The target is a cupin 2 conserved barrel domain-containing protein from Candidatus Levybacteria, possibly a single domain of the full protein. The binding site spans a helical stretch, several strands and neighbouring loops, and mixes aromatic and aliphatic side chains with charged ones.

Target sequence: MLSPAERGFSFHPEDGKQAPQFLTQEELSMFVPNYHFVLHERLYSIGVLKEGETLDLIFPSRQHDNSNSEAEYIYEGTIGDDWIFIYFMGPNKKTSSHKHPHEGVVIEEDYHLLRGKMFLHLGGDGSSQVELTENNNFTTVPPNTLHRGSTDGHFAFVLVRMRGAASIPRDKLHIPD

The starting design is a 70-residue minibinder with two main helices: MELTPEERERLKLKIQALLTILEIGLDQIAEQEAAGEDEPAEDGRGFTPERKRKIREDYKFLKRVHDEQF

Modelled complex:
């Protein structure tokens, strides 16, 4: 893959050309394609992807929660028997409380903090809390457990793996509180 | 065709997410180089010198876009 300069992309405000004001998913993939390679290498290293598996859907179209969250989803899809979600949360954000289907399928949900810092609040009243940091970057949400995420003054880049959940349609994965 | 404030904020988040991914790659490259683990992967995959260069170039480009636009 050629670099942006090698592909002829020009970003020269002094030449009177306007910088791109809205990089679409297609434009970003065309001009900065190596983020995709990096993401794959990271997922291989933490064991989420097996050799030969790839992510095929990047930057899905729509928002998953409507509170103060400005989460940007990098990926959502199934890989093998699992659902995989990758997202970025800016500082001082939160997600809505939810859980996952319990009947007939026992879903264990792994949280991998890829970078930054995040709090995961467990239970209906949020009384139990896990702090994910660079030095404590993994936890598992038990089946049938309400949970939500939040950030303080730090961003969070997060991968969620719902083990065994691939048979459940996307629109049925989240049971709101 | 101008972006709404909401569309502009979403674009900013997308760019920040991409920069974060590239920074993860730069950190991994730096760790491998500091440890002397520059050997090619068995199948030629991984952080070859060409990929390292391209990752650094992508980061530099996208960082410039971010800093000049946001």

Nothing here has been measured; every structure and every effect on binding is a computed prediction. Each variant is built on, and compared with, the best design so far, called the baseline. Mutations are always in the binder.

A17E, in the first helix, makes predicted binding far weaker. The alanine rests against target I74 and F88. Glutamate keeps those contacts but brings a negative charge close to target E72, and the binder shifts its pose. Charge repulsion, along with the cost of placing a carboxylate on a hydrophobic patch, is the likely cause.

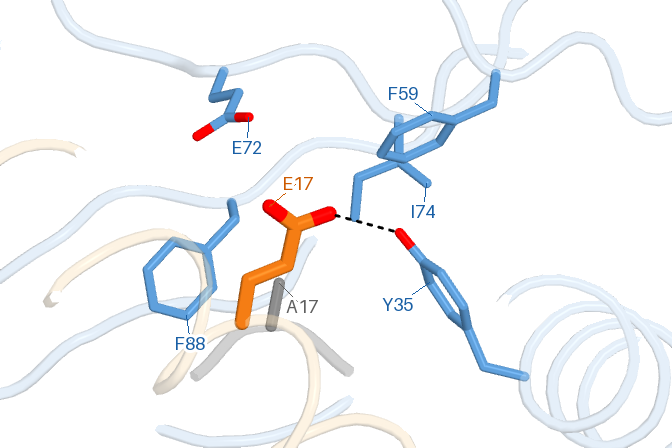
A17E with target Y35, F59, E72, I74 and F88, showing the old side chain in gray, the new one in orange and target residues in blue. Throughout, dashed lines are the polar contacts of just the one model drawn; the discussion ignores those that don't recur across predictions.

With L11Y, predicted affinity is higher. Leucine at this first-helix position touches only target L23. Tyrosine lies against both F22 and L23 and forms a hydrogen bond to the L23 backbone. An aromatic ring with a polar tip seems well suited to a loop that offers both hydrophobic side chains and an accessible backbone. L11Y joins the baseline.

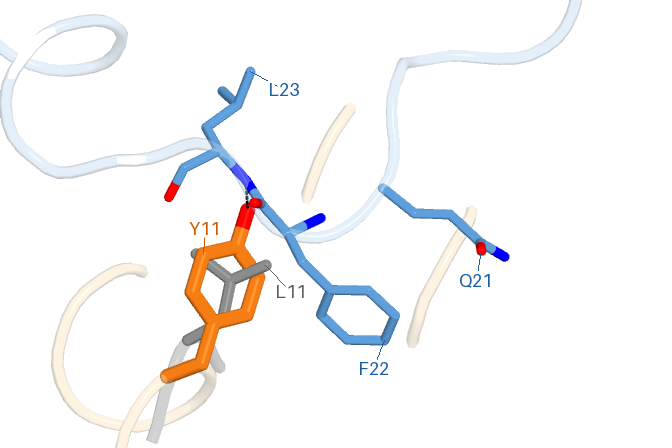
L11Y beside target Q21, F22 and L23.

E23P together with Q69N is predicted to be very damaging. Position 23 only grazes target R115 before and after, but proline within the first helix removes a backbone hydrogen-bond donor and may distort it. Near the binder's C-terminus, the shorter asparagine keeps contact with target Q21 but loses the glutamine's hydrogen bond to the P20 backbone. Either mutation could contribute.

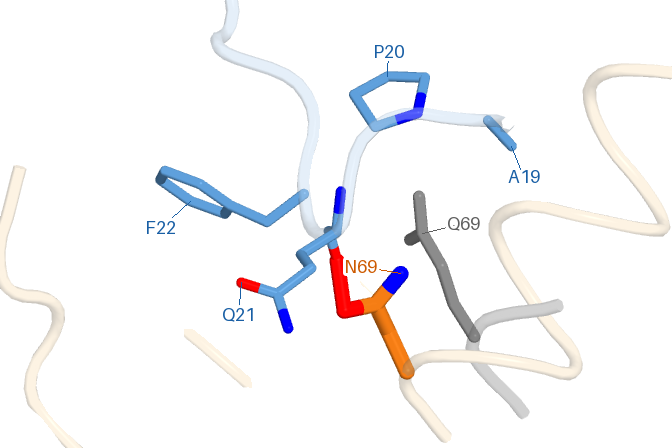
Q69N with target A19, P20, Q21 and F22.

Combining R51Q and F61Y, both in the second helix, gives lower predicted affinity. Glutamine stays against target F37 but lacks the arginine's hydrogen bond to N34. Binder F61 nestles among target P4, F9, F11, L23, F31 and V32, whereas tyrosine retains only L23. Its hydroxyl may fit this hydrophobic cluster poorly, though the two effects cannot be separated.

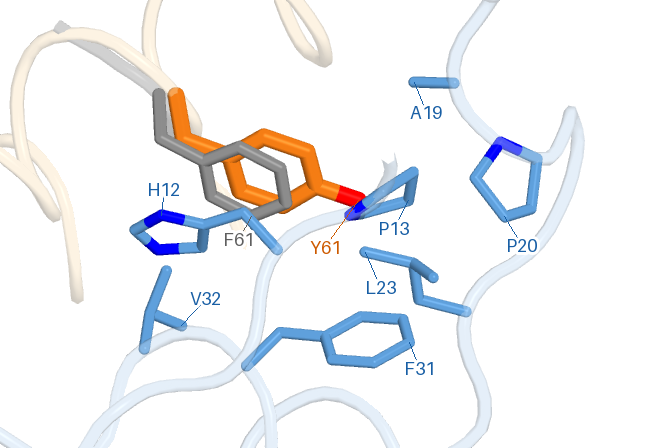
F61Y with target H12, P13, A19, P20, L23, F31 and V32.

Predicted binding is weaker with T20N. In the first helix, threonine contacts target F88, R115, F155 and F157. Asparagine gains a hydrogen bond to R115 but otherwise packs only against F155, and the salt bridge from binder D27 to R115 disappears. One new hydrogen bond apparently does not repay these losses.

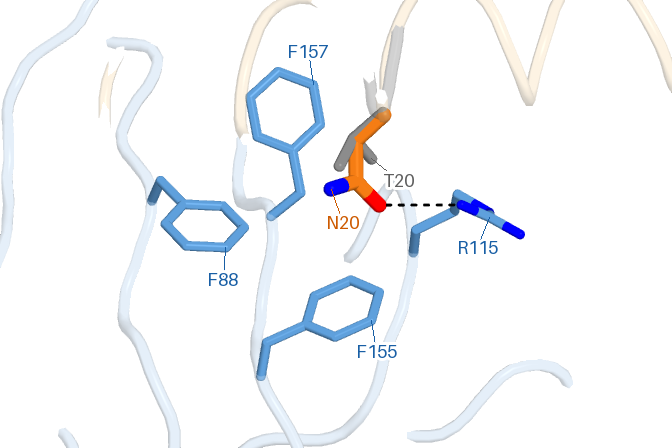
T20N among target F88, R115, F155 and F157.

A17G is predicted to be damaging. The alanine methyl sits on target F88, while glycine hardly reaches I74, F88 or F157. Binder T20 also loses contact with F88 and F155. Reduced packing and glycine's low helix propensity are both plausible costs in this background.

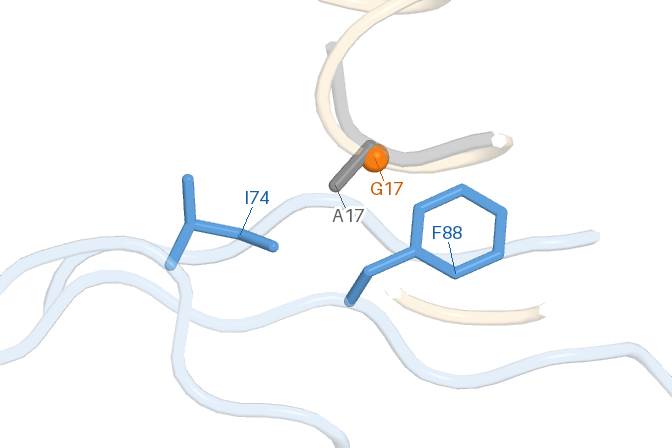
A17G next to target I74 and F88.

Q16V leaves predicted affinity about the same. Glutamine and valine both lean on target F88 from the first helix, which suggests that this contact does not need the amide.

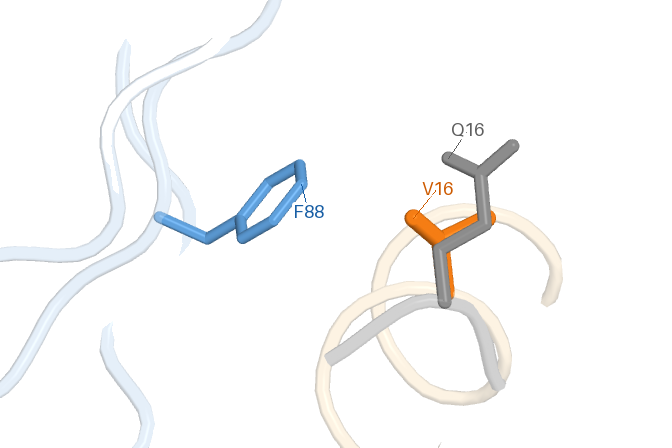
Q16V next to target F88.

K14R is predicted to be tolerated, with no clear gain. The first-helix lysine hydrogen-bonds to target Q25 and touches L28, F59 and E72. Arginine forms a salt bridge with E72 and still contacts Q25 and F59, but gives up the hydrogen bond and the L28 contact. The exchange appears even, and the baseline keeps lysine.

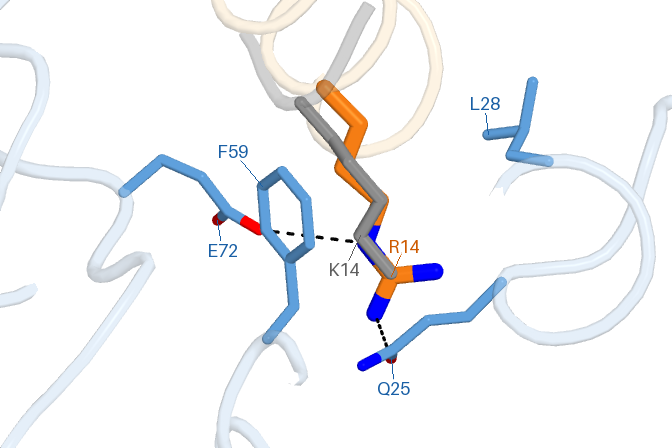
K14R with target Q25, L28, F59 and E72.

For R10P, predicted affinity is lower. Arginine, early in the first helix, contacts target Q63 and forms a salt bridge with E72. Proline scarcely reaches E72. Losing the charge pair probably matters, and proline may also strain the helix.

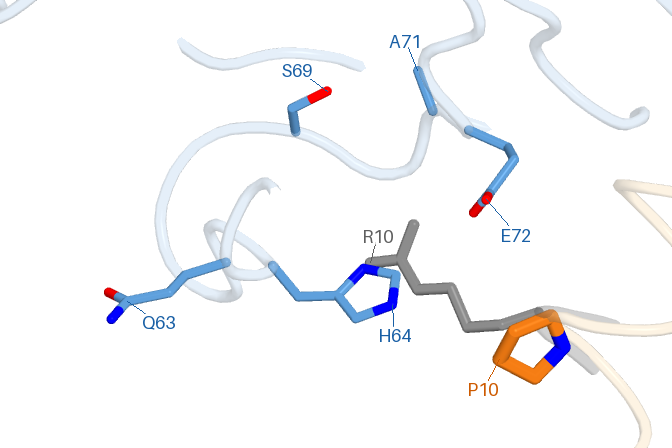
R10P with target Q63, H64, S69, A71 and E72.

L22V makes little difference to predicted binding. Leucine touches target Y35 from the first helix, whereas the shorter valine has no consistent target contact. This contact seems dispensable, although new contacts from binder D58 and L62 to target F31 may offset its loss.

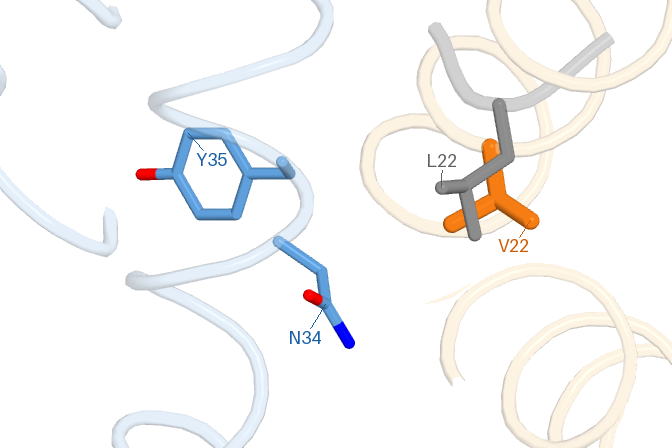
L22V near target N34 and Y35.

The pair R10Y and R51N gives weaker predicted binding. Tyrosine touches target Q25 in place of the arginine's Q63 contact and E72 salt bridge. Asparagine at 51 keeps the contact with target F37 but not the hydrogen bond to N34, and the pose shifts. The result fits a role for either arginine without isolating one.

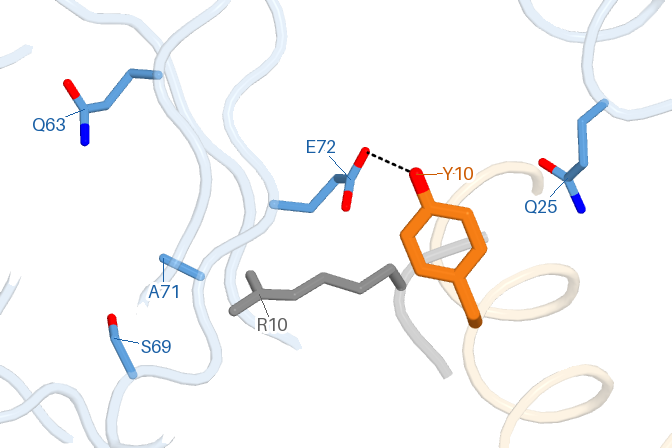
R10Y with target Q25, Q63, S69, A71 and E72.

T20A with R51D is predicted to be damaging. Alanine retains target F88 and F155 but loses the threonine's contacts with R115 and F157. Aspartate stays on target F37 without bonding to N34, and the binder settles into a different pose. As with T20N, packing on F157 is lost, but here the mutation at 51 may share the blame.

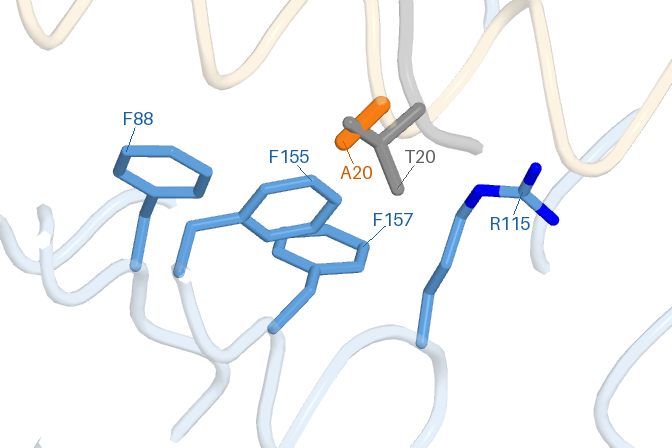
T20A among target F88, R115, F155 and F157.

Predicted affinity is essentially unchanged by L18F. Leucine in the first helix lies against target L28, Y35 and F59. Phenylalanine keeps L28 and Y35 but loses F59, so the larger ring buys no additional packing.

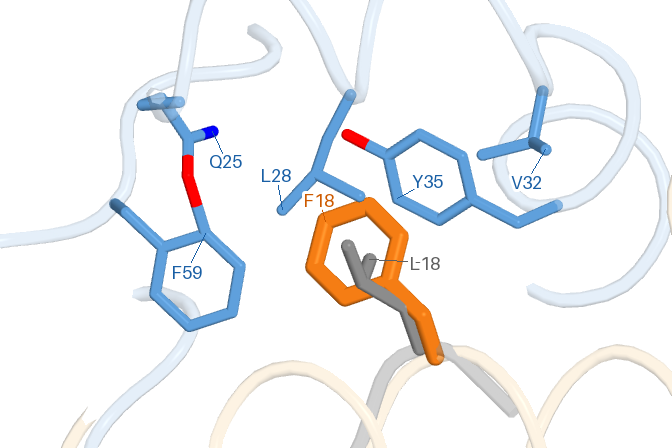
L18F with target Q25, L28, V32, Y35 and F59.

L18V is predicted to be tolerated. Valine keeps target Y35 and F59 while losing L28. Since both larger and smaller side chains serve about equally, this position seems to accept a range of hydrophobic shapes, all of which touch Y35. Leucine stays in the baseline.

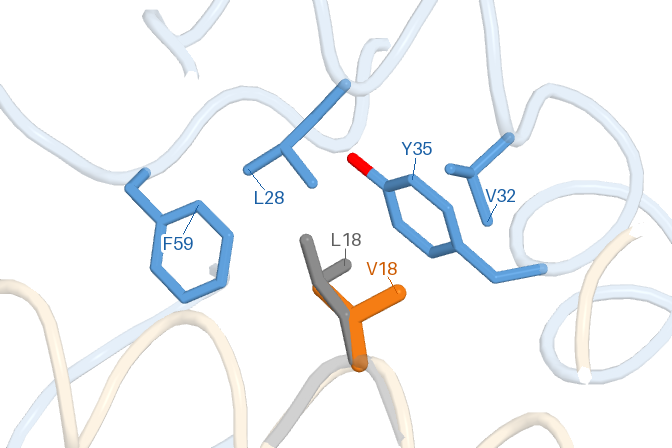
L18V with target L28, V32, Y35 and F59.

With E23S and D58F, predicted affinity is lower. Serine at 23 gains a hydrogen bond from its backbone to target R115, which glutamate only brushes. In the second helix, aspartate contacts target V32 and hydrogen-bonds to both the side chain and backbone of N34, whereas phenylalanine lies on M30 and F31. The pose shifts, and binder Y11 loses its hydrogen bond to target L23. The bulky ring may displace the binder, but its effect is not isolated.

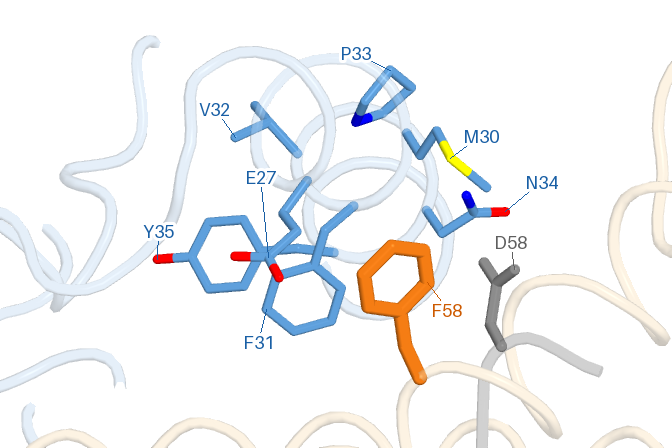
D58F with target E27, M30, F31, V32, P33, N34 and Y35.

A17G combined with D58N is predicted to be advantageous. Glycine again gives up the alanine's packing on target F88. Asparagine trades the aspartate's V32 contact and N34 hydrogen bonds for contact with target F31. Elsewhere, binder I21 gains target Y75, binder Q28 gains R42 and binder F61 gains P20. Because A17G alone lowers predicted affinity on the same baseline, D58N appears to make the difference, although it is never tried by itself. The contacts do not clearly explain the gain; a neutral amide may simply sit more easily than a charge beside the hydrophobic F31. Both mutations enter the baseline.

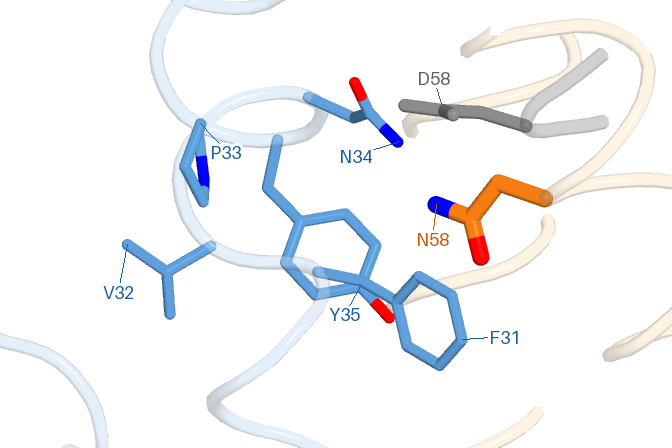
D58N with target F31, V32, P33, N34 and Y35.

This variant is the best overall. It carries L11Y, A17G and D58N, has a confidently modelled interface and is predicted to bind more strongly than the starting design.

Final sequence: MELTPEERERYKLKIQGLLTILEIGLDQIAEQEAAGEDEPAEDGRGFTPERKRKIRENYKFLKRVHDEQF

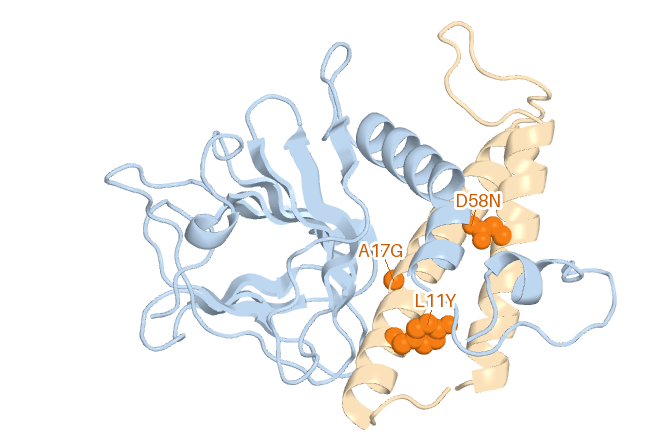
The final complex, with the target in pale blue, the binder in pale orange and side chains that differ from the start as orange spheres.

The predictions favor a largely hydrophobic interface with a few well-placed polar groups. On the binder's first helix, they favor tyrosine at 11 against target F22 and L23, and threonine at 20 against target R115 and F157. Binder I21 and I24, never varied, pack against target V38 and F157, while binder D27 pairs with R115. Position 18 accepts leucine, valine or phenylalanine, position 14 takes lysine or arginine, and 16 and 22 tolerate valine. Arginine is preferred to the substitutes tried at 10, although its salt bridge with target E72 is not among the final contacts. Position 17 is best kept small and uncharged, with glycine favored only alongside N58.

On the second helix, the favored design has arginine at 51 bonding to target N34, with asparagine at 58 and phenylalanine at 61 both meeting target F31. The evidence for all three comes from paired mutations. The predictions argue most strongly against a negative charge at 17, close to target E72. They also disfavor variants with proline in the first helix, asparagine or alanine at 20, a bulky ring at 58 or an added hydroxyl at 61.